A tyrosine on a helix of the target, with a nonpolar patch to one side and a run of glutamates to the other, is the landmark of this binding site. The target is a YbgC/YbaW family acyl-CoA thioester hydrolase from Butyrivibrio, and the binder is a nanobody of 116 residues.

Target sequence: MYNYERQVKYYETDKMGVVHHSNYIRWFEEARVEFMRDNDISYRHMEEEGIQIPVVSVSCKYKSPAKFDDDVIVKTWIKKFNGIIIELAYEVVDKNDGQIRVTGESSHCFVDDKTFKPINLKREREDLYNRFEKAAEE

Starting nanobody: EVQLVESGGGLVQAGGSLGLSCSASGLIFSEYSMGWYRQAPGKQREFVARITTGGSTAYADTVKGRFTISRDNAKNTVYLQMNSLKPEDTAVYYCSSFGMFSFVYWGQGTLVTVSS

Predicted structure:
């Protein structure tokens, strides 16, 4: 699990003074990038080897609103990993009182950047597979 | 909203040159790898070239030495310079973007026709 801290920005809020629902998906993206960096999984190295990890699906469940100037924690962990598909889970909480704002999930597929066909990391990039497997145990 | 818009397509004689560009909006361009793909009538879409966030390039064997991909992060634009064009290069050319664990985005395409 990885805790990504950020502050809600003015431009992320709607006319009601609350975070527009679409921004939580962007926060998930920020958090998973930091999660991967924390686990020594480099997107730059993957792209140099022609590996891409597109989003297959993303979902959110909205529990309570975050507001301008709140500090939040985006918790991120690997829910499932089999070397072809990776599923991530997210929980956005208020930093001050821990109140849950949003829960979410995303699914991603490892693909070749030339053909967009699936890659089996266990067979084709065992070192990268082992890094993701280790990150899933934490 | 992410939008990719290709331009620069047209009719050109064999042996000629043509420059394509693709303008991106709605994303942090410097964080995305960019690619060019093409589709001739009745054929599957095929890889042409890609450029990573760090500037590393790769090309299809059929275009290597003739085509050059480049990017200008200040203008949110990726380019494809096509030299020594052949009739076999006739296709609709598509721009695509790849982000860190993001959706793959596609442009609507620009037609390049190379006449003999």
């Amino acid at each position: 699990m990885y805790n990504y801290e950020r502050q809600v920005k003015y431009y992320e809020t709607d006319k009601m003074g609350v975070v527009h629902h679409s921004n939580y998906i962007r926060w998930f993206e920020e958090a998973r990038v930091e999660f991967m960096r924390d686990n020594d999984i480099s997107y730059r190295h993957m792209e140099e080897e022609g590996i891409q990890i597109p989003v297959v699906s993303v979902s959110c469940k909205y529990k309570s609103p975050a507001k301008f100037d709140d500090d939040v924690i985006v918790k991120t962990w690997i829910k499932k990993f089999n070397g072809i598909i990776i599923e991530l889970a997210y929980e956005v909480v208020d930093k001050n009182d821990g109140q849950i704002r949003v829960t979410g999930e995303s699914s991603h597929c490892f693909v070749d950047d030339k053909t967009f066909k699936p890659i089996n990391l266990k067979r084709e990039r065992e070192d990268l597979y082992n890094r993701f497997e280790k990150a899933a145990e934490e | 909203e992410v939008q990719l818009v290709e331009s620069g397509g047209g009719l050109v004689q064999a042996g000629g040159s043509l420059g394509l560009s693709c303008s991106a909006s709605g994303l942090i361009f410097s964080e995305y790898s960019m690619g060019w793909y093409r589709q001739a009538p009745g054929k599957q879409r095929e890889f042409v070239a890609r450029i990573t966030t760090g500037g590393s390039t790769a090309y299809a064997d059929t275009v290597k030495g003739r085509f050059t991909i480049s990017r200008d992060n200040a203008k949110n634009t990726v380019y494809l310079q096509m030299n020594s064009l052949k009739p076999e290069d006739t296709a609709v050319y598509y721009c695509s973007s790849f982000g860190m664990f993001s959706f793959v985005y596609w442009g609507q395409g620009t037609l390049v026709t190379v006449s003999s």

Numbering runs sequentially along each chain, not by an antibody scheme. Every structure and every effect on binding described here is computed from a model's assessment of the predicted interface, and none is measured.

At the start, the nanobody's third binding loop, CDR3, lies against that tyrosine, Tyr43, and nearby nonpolar residues. CDR1 and CDR2 meet the target's Glu47, while the framework covers its Asp113, Lys114 and Phe116. Each trial modifies the best design so far.

The first trial combines Thr53Ser and Met100Asp, and the variant is predicted to bind far worse. In the starting binder, Thr53 hydrogen-bonds to the target's Glu47, and Met100 rests against its Val33 and Tyr43. The variant cannot be placed reliably, so its contacts are unknown. Burying a carboxylate among nonpolar groups is plausibly costly, but the effects of the two substitutions cannot be separated.

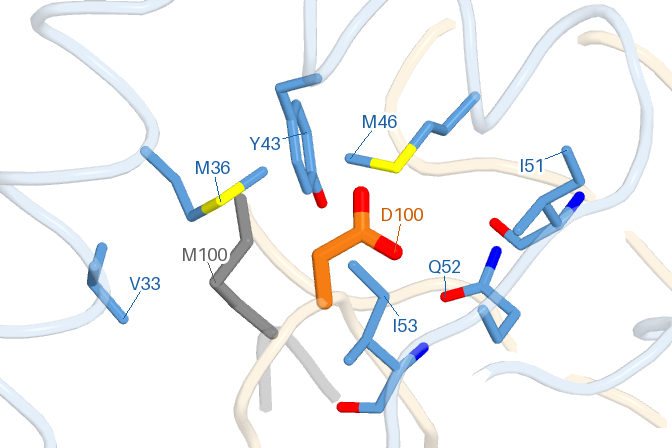
Met100Asp, with the old side chain in gray, the new one in orange, and target residues including Val33, Met36 and Tyr43 in blue. Here and below, any dashes link polar atoms that lie close in one sampled model; some don't hold up in repeat predictions, and the text doesn't count them.

Arg50Gly, in CDR2, leaves the nanobody far less likely to bind, by the model. The arginine forms a salt bridge with the target's Asp113 and a hydrogen bond to the backbone of its Glu47. No trustworthy arrangement emerges for the variant, but glycine has no side chain to supply either interaction, which probably explains the loss.

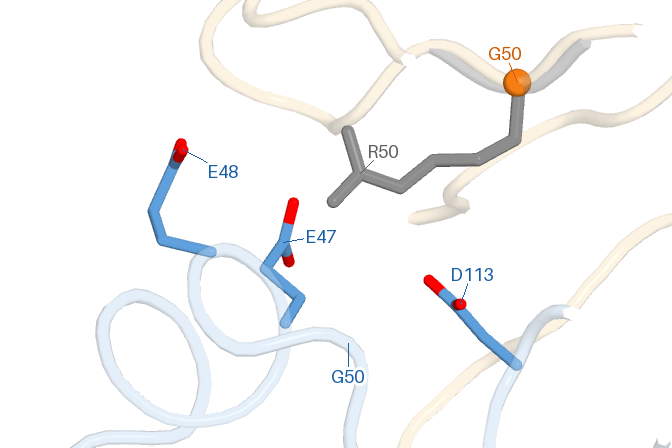
Arg50Gly, laid onto the earlier design's pose, beside target Glu47, Glu48 and Asp113.

Pairing Ser102Ile with Phe103Tyr in CDR3 leaves predicted binding about the same. Residue 102 keeps its backbone hydrogen bond with the target's Val55, and the tyrosine lies against that valine as the phenylalanine does. Elsewhere the binder's Met100 gains contacts while some hydrogen bonding to the target's Glu47 disappears. Neither substitution is kept.

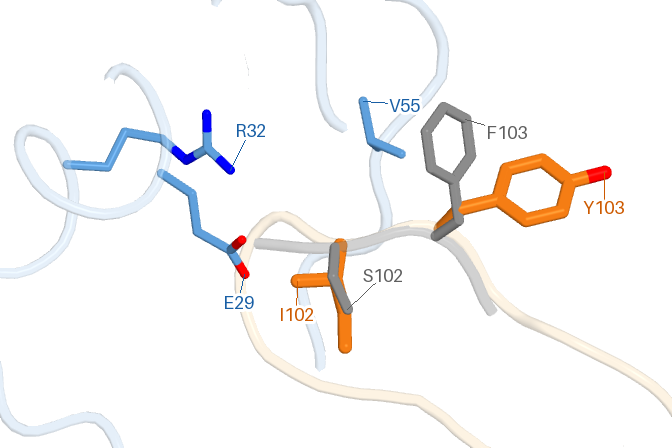
Ser102Ile and Phe103Tyr near target Glu29, Arg32 and Val55.

With Ser102Thr, the design is about as likely to bind as before, by the model. The hydrogen bond to the target's Val55 again survives. Because it joins backbone to backbone, it needs no particular side chain, and the added methyl group appears to be tolerated without benefit. Serine stays.

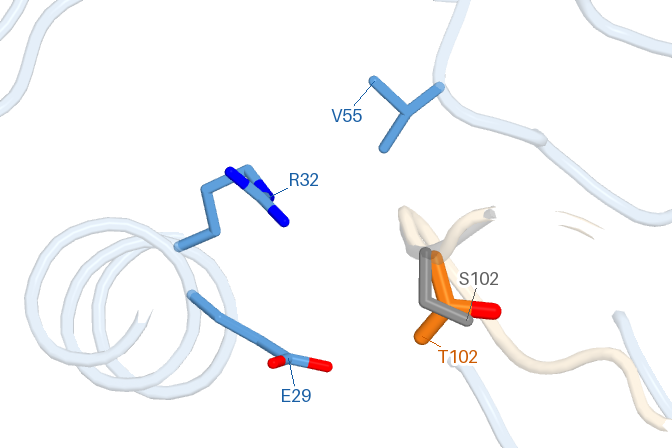
Ser102Thr with target Glu29, Arg32 and Val55.

The next trial makes Thr53Val and Ser56Ala in CDR2, with essentially no change in predicted binding. Valine resembles threonine in shape but lacks its hydroxyl, and it only grazes the target's Glu47, without the former hydrogen bonds. Ala56 brushes the target's Glu48, whose backbone gains a hydrogen bond from the binder's Arg50. Gains may offset losses, and the starting design remains the best so far.

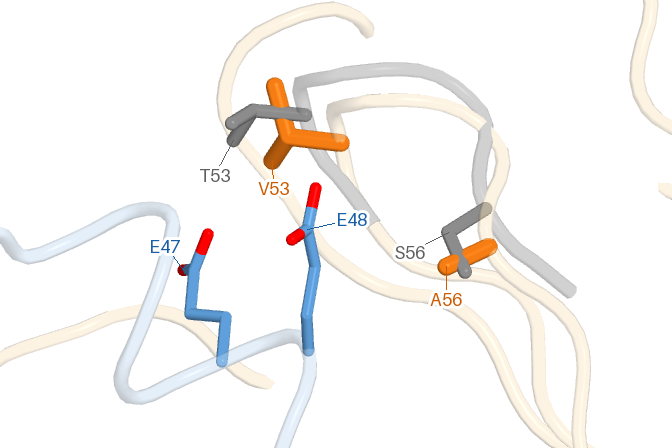
Thr53Val and Ser56Ala beside target Glu47 and Glu48.

Gly99Ala together with Met100Gly is predicted to bind worse. Beforehand, the backbone of Gly99 hydrogen-bonds to the target's Tyr43, and Met100 covers that ring and Val33. The variant's placement is too uncertain to read. Removing the methionine's nonpolar surface could be responsible, as could a change in loop shape from shifting the glycine.

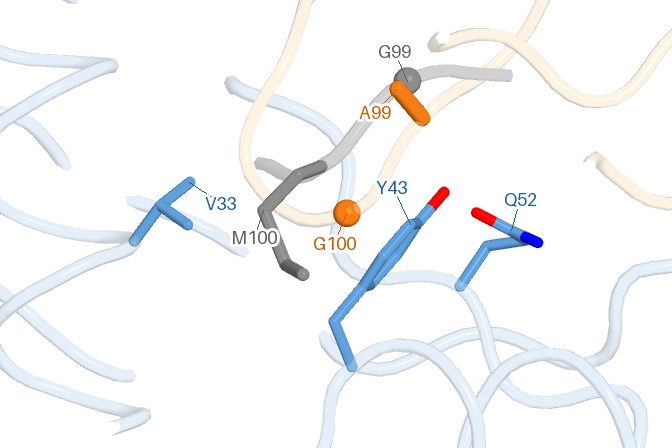
Gly99Ala and Met100Gly near target Val33, Tyr43 and Gln52.

A variant carrying Ser56His and Ser102Trp is less likely to bind, by the model. His56 reaches the target's Glu48, whereas serine there has no lasting contact. Trp102 leans on the target's Glu29 but gives up the backbone hydrogen bond with Val55. The bulky ring may pull the loop out of register, although the histidine could also contribute.

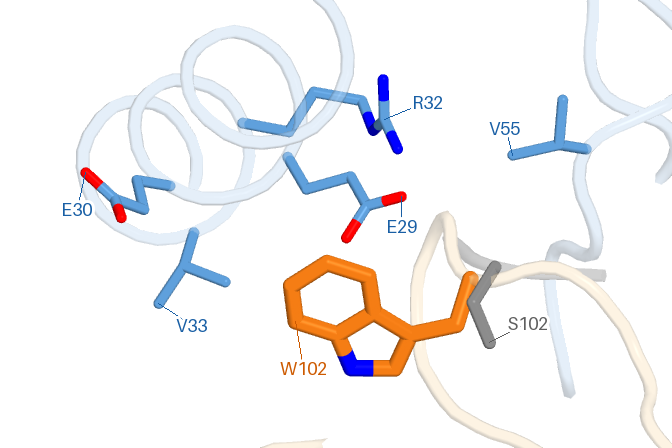
Ser102Trp among target Glu29, Glu30, Arg32, Val33 and Val55.

Met100Phe is predicted to bind better. The phenylalanine retains the methionine's contacts with the target's Val33 and Tyr43 and extends to Met36, Ile41 and Ser42. A broad, rigid ring seems to fill this largely nonpolar hollow more completely than a slender chain. Although the binder's Arg50 loses its hydrogen bond to the target's Glu47 backbone, this becomes the best design so far.

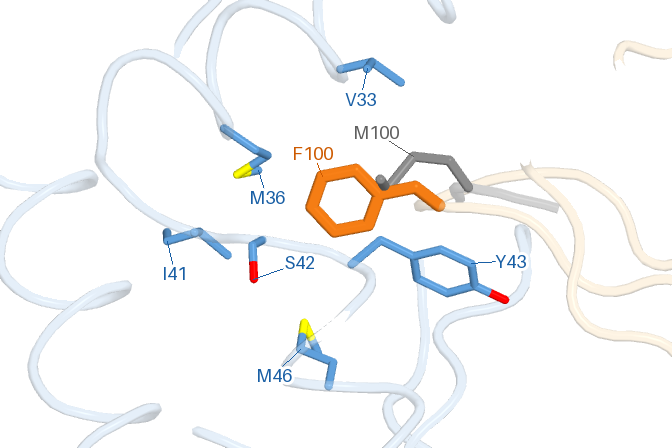
Met100Phe among target Val33, Met36, Ile41, Ser42, Tyr43 and Met46.

On that background, Phe100Trp and Phe103Gly give a design predicted to bind far worse. Tryptophan keeps the phenylalanine's partners and adds the target's Met46. Phe103 lies against the target's Val55 and Val58, whereas glycine scarcely reaches Val55, and the binder's Ser102 loses a hydrogen bond to the target's Glu29. Uncovering the valines and loosening the loop is a plausible cause, but strain from the larger tryptophan cannot be excluded.

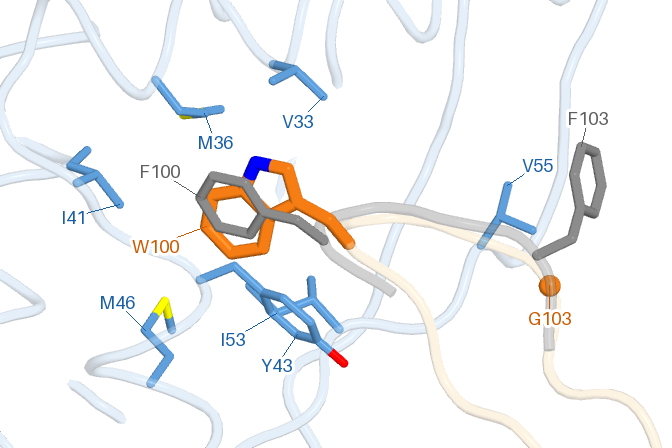
Phe100Trp and Phe103Gly with target residues including Val33, Tyr43, Met46 and Val55.

Phe101Met makes the nanobody more likely to bind, by the model, and is carried forward. Both residues hydrogen-bond through their backbone to the target's Arg32 and nestle among Arg32, Met36, Ile53 and His108. Methionine touches the target's Ile86 in place of Phe132, while the binder's Phe100 trades Ser42 for Met46 on the target. A flexible nonpolar chain may follow this pocket better than a ring, the reverse of the preference next door.

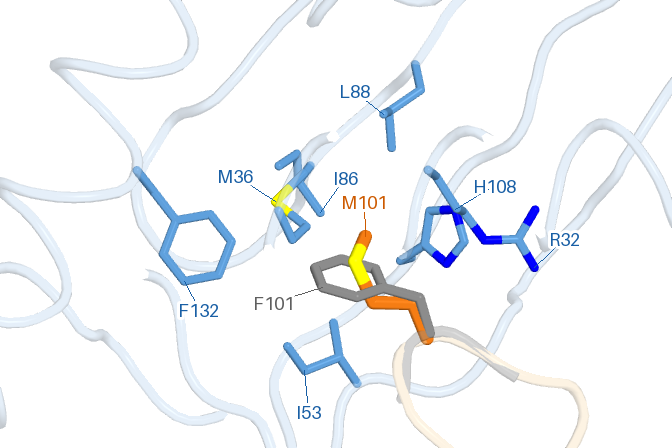
Phe101Met among target residues including Arg32, Met36, Ile53, Ile86 and His108.

With Tyr32Arg and Ala58Glu, the design is predicted to bind better. Tyr32 only skims the target's Glu29, and the arginine finds no consistent partner. Ala58 hardly reaches the target's Lys114, whereas glutamate lies along it and forms a salt bridge. The binder's Ser33 also gains contact with the target's Tyr43 and a hydrogen bond to Glu47. The new charge pair is an appealing explanation, but neither substitution is tested alone. Both enter the best design so far.

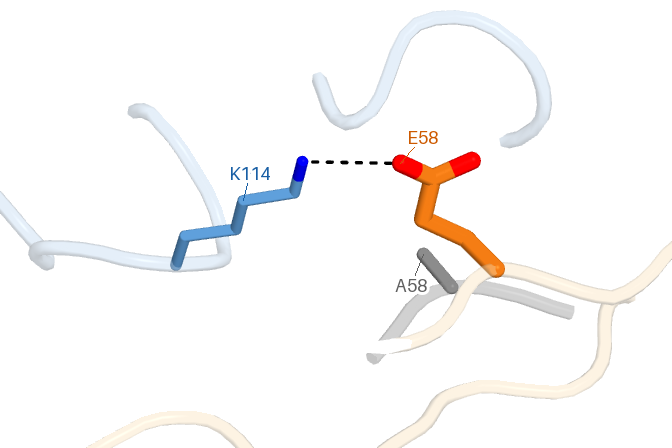
Ala58Glu beside target Lys114.

Thr52Asn, in CDR2, is predicted to bind worse. Threonine sits against the target's Glu47 and Glu48, but asparagine touches only Glu47. The binder's Ser33 also loses its hydrogen bond to that glutamate, and Phe100 its contact with the target's Met46. The compact, branched threonine may help seat the surrounding loops in a way that an amide does not.

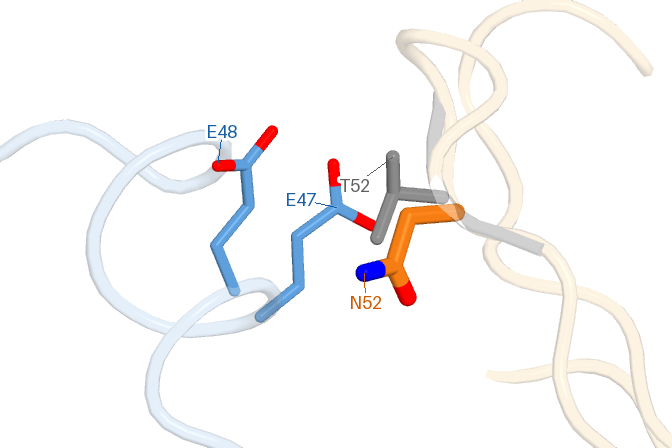
Thr52Asn beside target Glu47 and Glu48.

By the model, Ser102Arg makes binding less likely. Serine here hydrogen-bonds to the target's Glu29 and pairs with the backbone of Val55. Arginine forms a salt bridge with Glu29 and touches Val33, but loses the backbone pairing and approaches the target's positively charged Arg37. The binder's Phe98 also loses its hydrogen bond to the target's Tyr43. The salt bridge apparently cannot repay the repulsion and the disturbed loop.

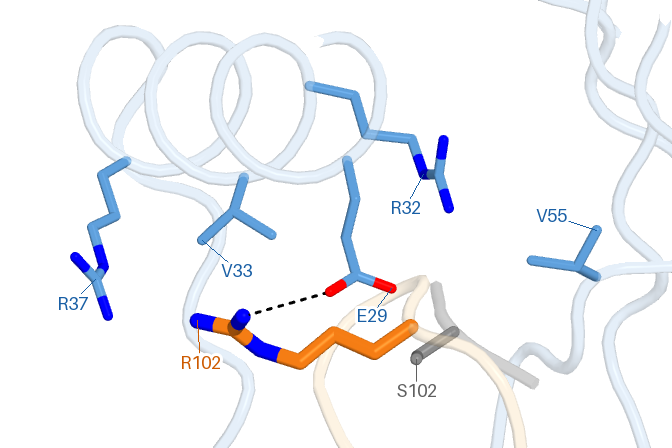
Ser102Arg among target Glu29, Arg32, Val33, Arg37 and Val55.

Ser102Gly has no appreciable effect on predicted binding and is not adopted. Glycine gives up the hydrogen bond to the target's Glu29 but preserves the one with Val55. Every variant at this position that keeps the backbone pairing holds level, and both that lose it fare worse, suggesting that the main chain matters more than the hydroxyl.

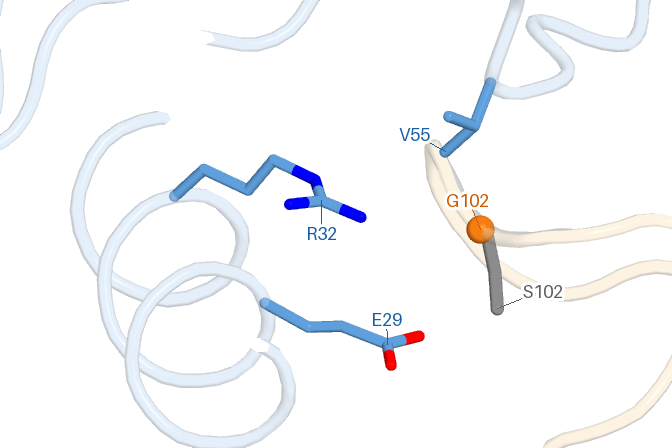
Ser102Gly near target Glu29, Arg32 and Val55.

Combining Phe100Val with Val104Ser yields a nanobody predicted to bind far worse. Valine at 100 still touches the target's Val33 and Tyr43 but falls short of Met36, Ile41 and Met46. Serine at 104 abandons the contact with the target's Pro54, and the binder's Ser102 loses its pairing with Val55. Both substitutions remove nonpolar surface, and either or both may account for the decline.

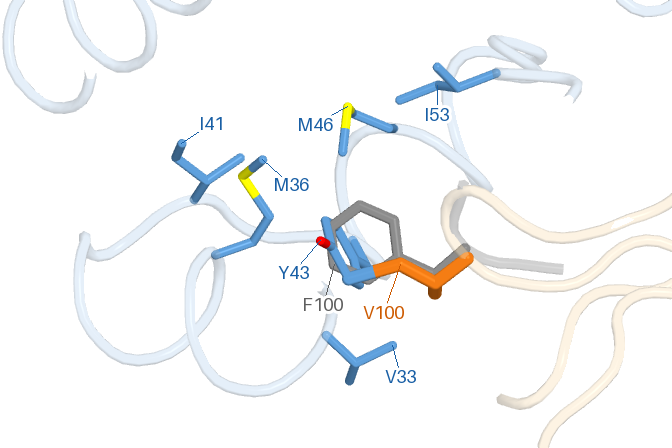
Phe100Val among target residues including Val33, Met36, Ile41, Tyr43 and Met46.

Thr53Lys and Phe98Met together make binding far less likely, by the model. Thr53 touches the target's Tyr43 and hydrogen-bonds to Glu47, whereas lysine settles on no partner despite the nearby negative charge. Met98 preserves the phenylalanine's contacts with the target's Tyr43, Gln52 and Phe116, while the binder's Arg50 comes close to the target's like-charged Lys114. Since the earlier Val53 variant loses the Glu47 bonds without penalty, their loss alone is an incomplete explanation. Lysine's length or the missing ring at 98 may matter.

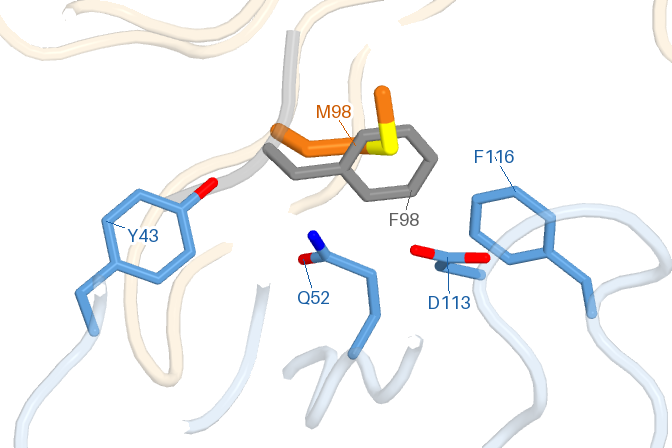
Phe98Met near target Tyr43, Gln52, Asp113 and Phe116.

The best design overall carries Tyr32Arg, Ala58Glu, Met100Phe and Phe101Met. Its interface is modelled with confidence, and it is predicted to bind far better than the starting nanobody.

Final nanobody: EVQLVESGGGLVQAGGSLGLSCSASGLIFSERSMGWYRQAPGKQREFVARITTGGSTEYADTVKGRFTISRDNAKNTVYLQMNSLKPEDTAVYYCSSFGFMSFVYWGQGTLVTVSS

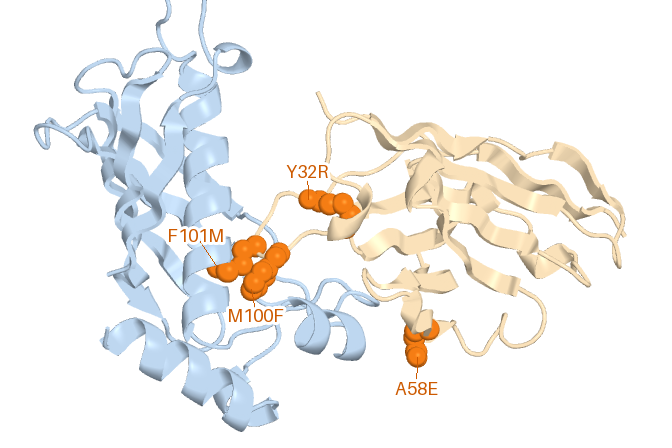
The whole final complex, with the target in pale blue, the binder in pale orange and side chains that differ from the start as orange spheres.

The predictions favor a binder that fits nonpolar CDR3 side chains to this target by shape: phenylalanine at 100 for the hollow beside the target's Tyr43, and flexible methionine at 101 for the pocket lined by its Ile53, Ile86 and His108. Position 102 is best served by a modest side chain that preserves backbone pairing with the target's Val55. The binder's Phe98, an aromatic residue at 103 and Val104 complete the patch, though their roles are inferred only from paired substitutions.

Around this core, the predictions favor Arg50 opposite the target's Asp113, threonine at 52 and a compact residue at 53 beside its Glu47, and Glu58, introduced alongside Arg32, opposite its Lys114. They argue against removing Arg50, replacing Thr52 with asparagine, or placing very large side chains at 102. With less certainty about the individual causes, they also disfavor a small or charged residue at 100, lysine at 53, and stripping nonpolar surface from 103 or 104.